Sequence edits in a minibinder against a Microvirga plastocyanin-like domain

The target was a plastocyanin-like domain-containing protein from Microvirga.

Target sequence: MFLIVPCTLPAMGQDASTIKRFDMILENGRVAGKPRVLQVVRGDQVDILWTTDRMIMLHLHGYDIEITAAPGSPQHMTFTADATGRFPVEIHGGAGRDRILVYVEVHPR

Starting binder: MTITNDDGEVLSFKTKKEVVDYYKSLSSKYEIAYKEDEDDPEYFFLFLTNKKTGKERFLSLVFDKNDNLKDIMLGQ

Structure prediction before any mutation:
Amino acid sequence: MFLIVPCTLPAMGQDASTIKRFDMILENGRVAGKPRVLQVVRGDQVDILWTTDRMIMLHLHGYDIEITAAPGSPQHMTFTADATGRFPVEIHGGAGRDRILVYVEVHPR
Amino acid sequence: MTITNDDGEVLSFKTKKEVVDYYKSLSSKYEIAYKEDEDDPEYFFLFLTNKKTGKERFLSLVFDKNDNLKDIMLGQ
């Protein structure tokens, strides 16, 4: 411990959350040109912006988040990544079958 | 490939059938649903709901083209 300035705090990276942003563009209910795995770390503040060319409903399993997005009405999916694992984001209400779009993979620190 | 279940047991699996059979044998404890990824059939998920507590766990599996288990993550 330094006594001049007790600056031990900057060495404790586990005490700061990180904001993780992802822009996801859907064309005809499919992710175009993006990795299918969104990697974050436990404790991150996650913000996924969904832009779509048709009306869709999205469900992030594990965090139980549902959103509806429509053309011209992008939607944010936001949460704190407290649960570790690999969780699918599923599309509902499209061409009759629910389908996995991407995965949110939450790593331990 | 291994996971540690809610009871602290280390479980080892080689195949999708082994994982599915194991959790089906626990049907008195868990309600089990699963999904396959139509676009990436190497990905497979089990949704496990504890019937007593209602708590949900997510088991993610990744297989190679020969159905050998490449990765397993028990979430929560």

All structures and binding changes reported here were predicted computationally, not observed experimentally.

The effect of F58W on predicted binding was detrimental. Binder Phe58 had rested against target His61, Gly62 and Phe87, whereas the mutant could not be placed reliably. The larger indole may have fitted that surface poorly. The starting design remained the running best.

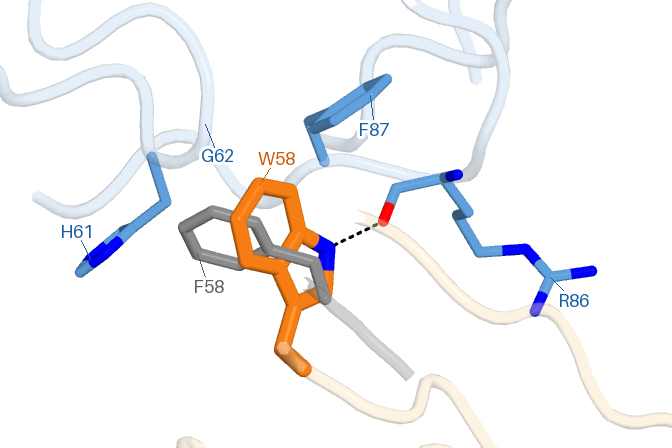
F58W near target His61, Gly62 and Phe87, with the old side chain gray, the new one orange and target residues blue. In every panel, a dashed line is a polar contact in that particular model; the text follows the consensus of the predictions, so the two can differ.

Predicted affinity for the V62A mutant went down, and the edit was dropped. Binder Val62 had only grazed target Arg86, so its contacts hardly explained why the bound arrangement became uncertain. Alanine's weaker preference for strands may have contributed.

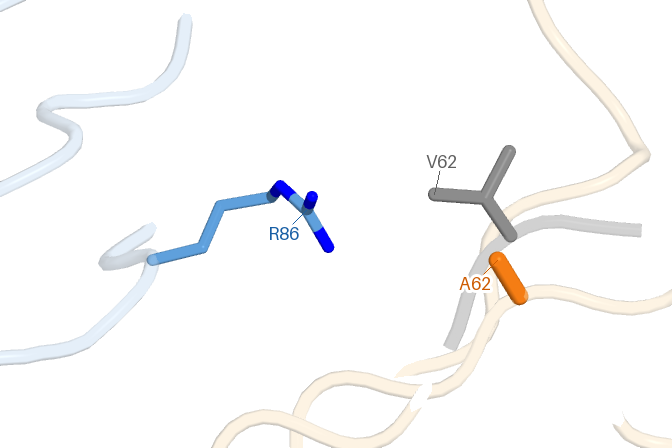
V62A beside target Arg86.

What Y43F and Q76F did together was reduce predicted binding, so neither was kept. Binder Tyr43 had lain against target Arg86 and Tyr103, and binder Gln76 had shared a backbone hydrogen bond with target Thr84. The mutant gave no dependable complex, and neither edit could be blamed individually.

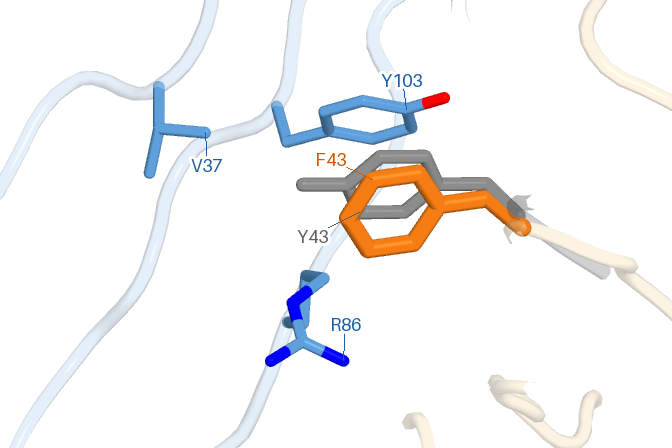
Y43F with target Val37, Arg86 and Tyr103.

The combined effect of Y43F, V62K and Q76F on modelled binding was unfavorable, leaving the running best unchanged. Adding lysine at a binder position near target Arg86 did not rescue the previous pair, and the placement was too uncertain to show why.

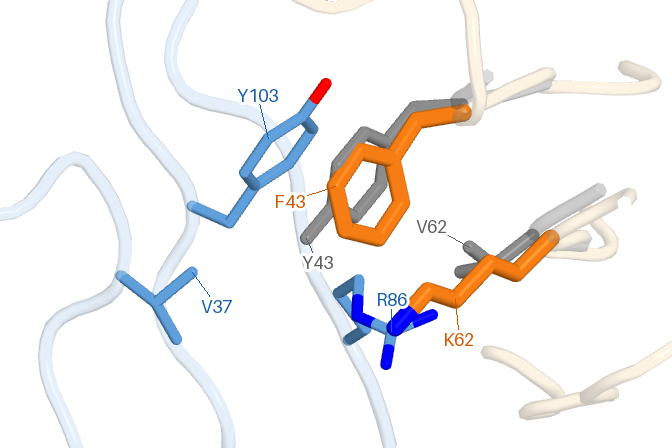
Y43F and V62K with target Val37, Arg86 and Tyr103.

Predicted affinity for the mutant carrying Y43F, F45N and E56Q rose sharply, making it the running best. On the binder's fourth strand, Phe45 had contacted target Arg86, Pro88, Ile100 and Tyr103, while the smaller Asn45 hydrogen-bonded to that tyrosine. Binder Phe43, lacking the hydroxyl, stayed against target Tyr103 and exchanged Arg86 for Val37. Binder position 56 made no lasting contact in either form. Elsewhere, binder Ser60 gained a backbone hydrogen bond to target Arg86, and binder Gln76 reached target Ala83. The sheet may have settled more closely, although this mutant could not apportion the credit.

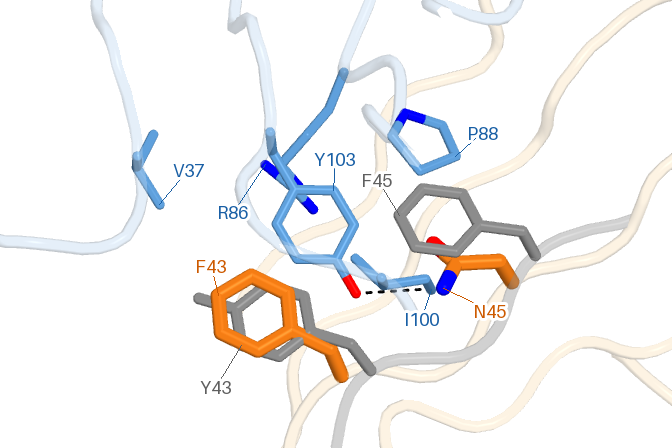
F45N and Y43F among target Val37, Arg86, Pro88, Ile100 and Tyr103.

Together, F43V and I72E greatly reduced predicted binding and were discarded. Binder Val43 touched target Arg86 and Tyr103 but no longer Val37, and binder Glu72 lacked the isoleucine's marginal contact with target Arg86. That arginine also lost its hydrogen bonds with binder Ser60 and its salt bridge with binder Asp71, suggesting that one or both edits had disturbed this polar network.

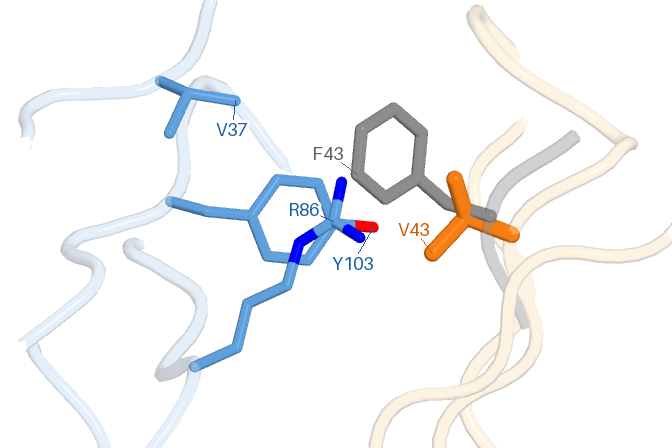
F43V with target Val37, Arg86 and Tyr103.

The effect of S60N with L61W on computed binding was strongly detrimental, and the pair was rejected. Binder Ser60 had nestled against target Arg86 and hydrogen-bonded to it, while binder Leu61 had only brushed it. No credible bound structure emerged. Both replacements were larger, so crowding at the interface or within the binder was plausible.

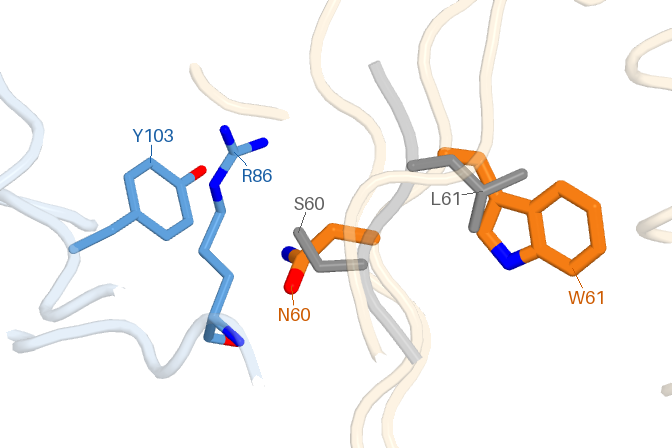
S60N and L61W near target Arg86 and Tyr103.

Predicted affinity for the N45F mutant fell steeply, so the binder kept Asn45. The restored ring regained target Arg86, Pro88, Ile100 and Tyr103, but the asparagine's hydrogen bond was gone. So were the backbone bond from binder Ser60 to target Arg86 and the contact of binder Gln76 with target Ala83. This reversion isolated Asn45 as important to the earlier gain. A small polar side chain apparently let other parts of the interface fit better than a broadly contacting ring did.

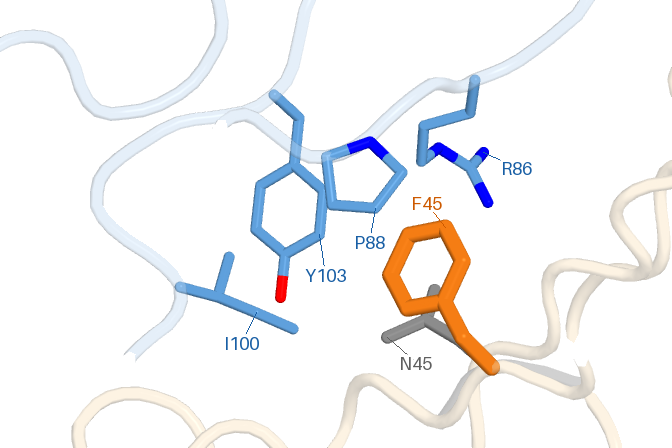
N45F among target Arg86, Pro88, Ile100 and Tyr103.

What F63A and Q76F did was boost predicted binding, and this mutant became the running best. Binder position 63 had no persistent target contact before or after. At the binder's C terminus, Gln76 had touched target Ala83 and bonded to the Thr84 backbone, whereas Phe76 lay against target Gly62, Tyr63, Ala83 and Phe87. Covering this partly aromatic patch with a nonpolar ring was the likelier benefit, though F63A could have contributed. Q76F had appeared in unsuccessful combinations earlier, so the accompanying sequence mattered.

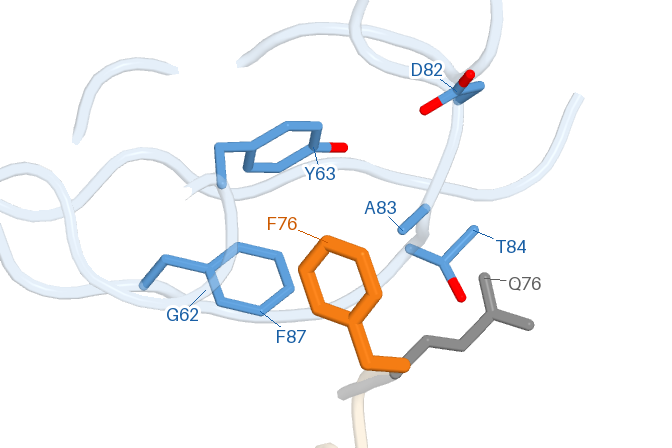
Q76F with target Gly62, Tyr63, Ala83, Thr84 and Phe87.

The effect of E36D and F76Q on predicted binding was detrimental, and neither was retained. Binder residue 36 skimmed target Ile100 with either acidic side chain. Binder Gln76 kept target Ala83 but gave up Gly62, Tyr63 and Phe87. This supported the value of the terminal ring without excluding a cost from E36D.

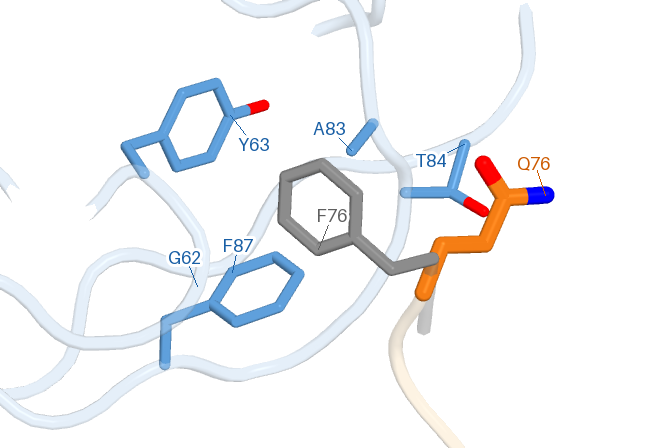
F76Q with target Gly62, Tyr63, Ala83, Thr84 and Phe87.

Computed affinity for the mutant with D37G and F43L dropped far below that of the running best, which stood. In a binder loop, Asp37 had formed a salt bridge with target Arg36, hydrogen-bonded to Tyr103 and touched Ile100. Binder Phe43 had by then contacted target Val37, Arg86 and Tyr103. The mutant had no well-defined binding position. Loss of the carboxylate, a looser loop or loss of the flat ring could each have been responsible.

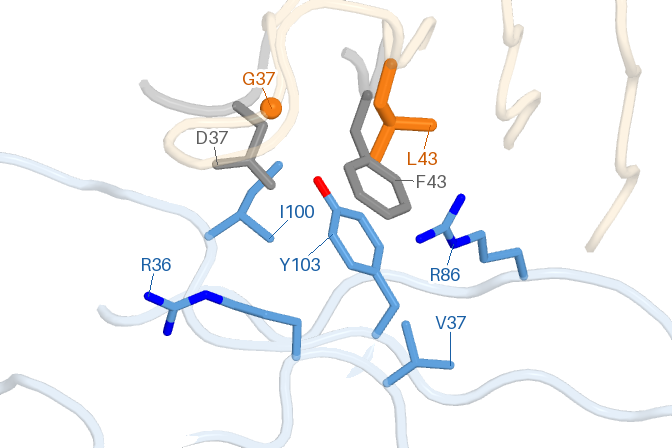
F43L and D37G with target Arg36, Val37, Arg86, Ile100 and Tyr103.

What M73F did was severely weaken predicted binding, so methionine stayed. On the binder's sixth strand, Met73 had fitted against target Gly85, Arg86 and Glu105. The mutant's placement was unreliable, perhaps because a rigid ring could not follow a surface that flexible methionine could.

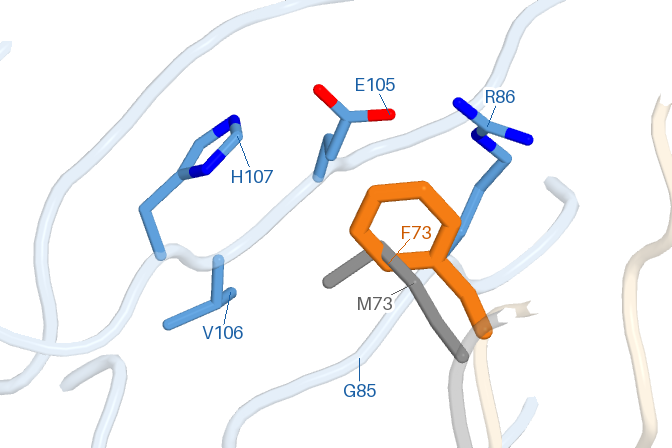
M73F near target Gly85, Arg86 and Glu105.

The effect of K35E, M73A and F76I on modelled binding was highly unfavorable, and the set was dropped. The binder adopted a different orientation. Its Lys35 had formed a salt bridge with target Glu90, whereas Glu35 hydrogen-bonded to target Tyr103. Binder Ala73 met target Phe87 instead of the methionine's partners, and binder Ile76 left the aromatic patch for backbone hydrogen bonds with target His59, His61 and Asp64. Charge reversal and smaller nonpolar side chains may have undermined the earlier arrangement, and the new contacts did not compensate.

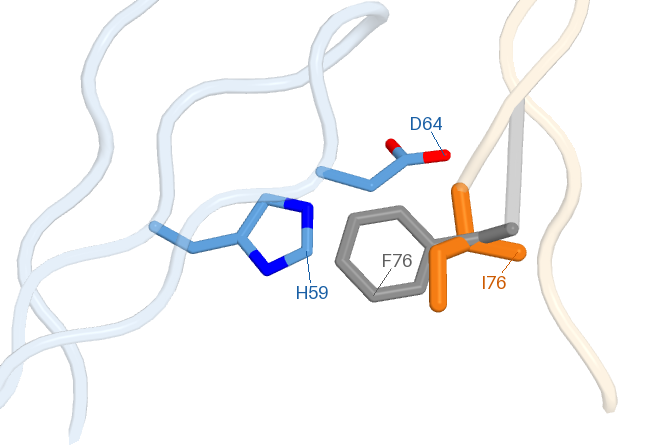
F76I near target His59 and Asp64, with the old binder superimposed on the new pose.

Predicted affinity for the mutant combining K35G, D37A and A63K went down sharply, and the running best held. The edits removed the binder charges that had paired with target Glu90 and Arg36, and added a lysine where there had been no stable contact. Losing those salt bridges was a reasonable explanation, but no trustworthy complex was available to support it.

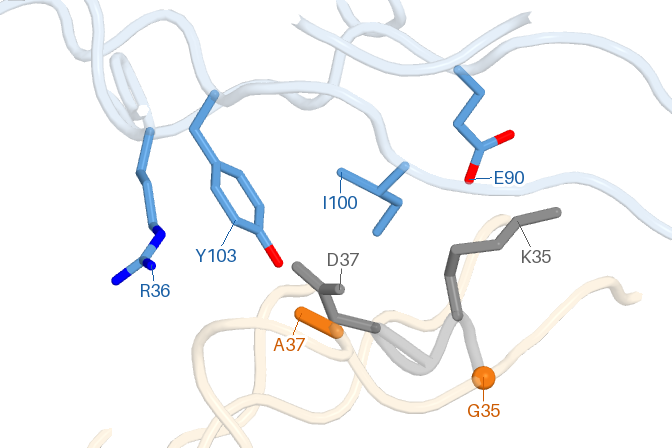
D37A and K35G with target Arg36, Glu90, Ile100 and Tyr103.

Together, D39N and V62F cut predicted binding heavily and were not carried forward. Binder Asp39 had formed salt bridges with target Arg30 and Arg99, which neutral asparagine could not reproduce. The other edit added bulk where binder Val62 had lightly touched target Arg86. Either could have accounted for the mutant's unresolved binding position.

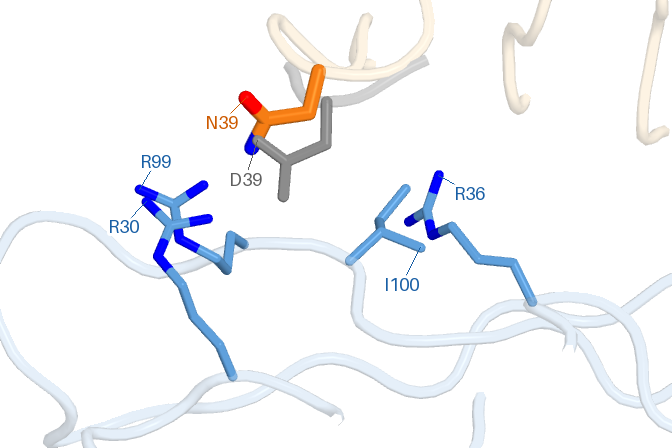
D39N near target Arg30, Arg36, Arg99 and Ile100, with the mutant superimposed on the earlier design's pose.

The effect of V62K on predicted binding was favorable, and the mutant became the running best. Binder Lys62 lay against target Arg86 more fully than valine had, while binder Met73 lost contact with that arginine. The lysine's long hydrocarbon segment may have supplied useful packing, but it also brought like charges together, so the contacts did not fully explain the gain.

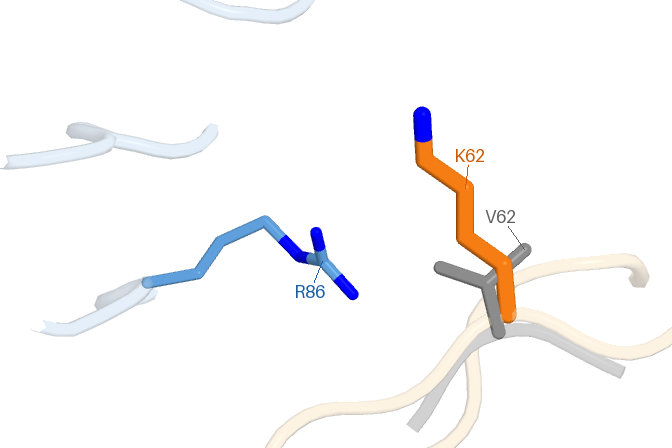
V62K beside target Arg86.

The overall best design carried Y43F, F45N, E56Q, V62K, F63A and Q76F, and was predicted to bind far better than the start, with a confidently modelled interface.

Final binder: MTITNDDGEVLSFKTKKEVVDYYKSLSSKYEIAYKEDEDDPEFFNLFLTNKKTGKQRFLSLKADKNDNLKDIMLGF

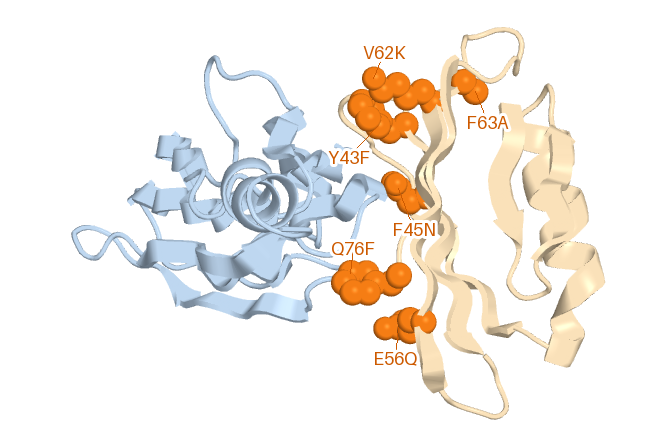
The final complex, with the target pale blue, the binder pale orange and side chains that differ from the start as orange spheres.

Overall, the predictions favored a binder sheet fitted around target Arg86 and Tyr103. Single edits gave the clearest preferences on the binder: small, polar asparagine over phenylalanine at 45, phenylalanine over tryptophan at 58, flexible methionine over phenylalanine at 73, and long lysine over valine or alanine at 62. Combined edits suggested an aromatic ring at binder position 43 against target Val37 and Tyr103, and another at 76 against target Tyr63 and Phe87.

The favored designs also held target Arg86 with binder Ser60 and Asp71, paired binder Lys35 with target Glu90, and presented the acidic binder loop of Asp37, Glu38 and Asp39 to target Arg36, Arg97 and Arg30. The predictions argued against extra bulk at binder positions 45, 58 and 73. Less directly, because the evidence came from combined edits, they argued against enlarging binder Ser60, replacing the rings at 43 and 76, or removing the charges at 35, 37 and 39.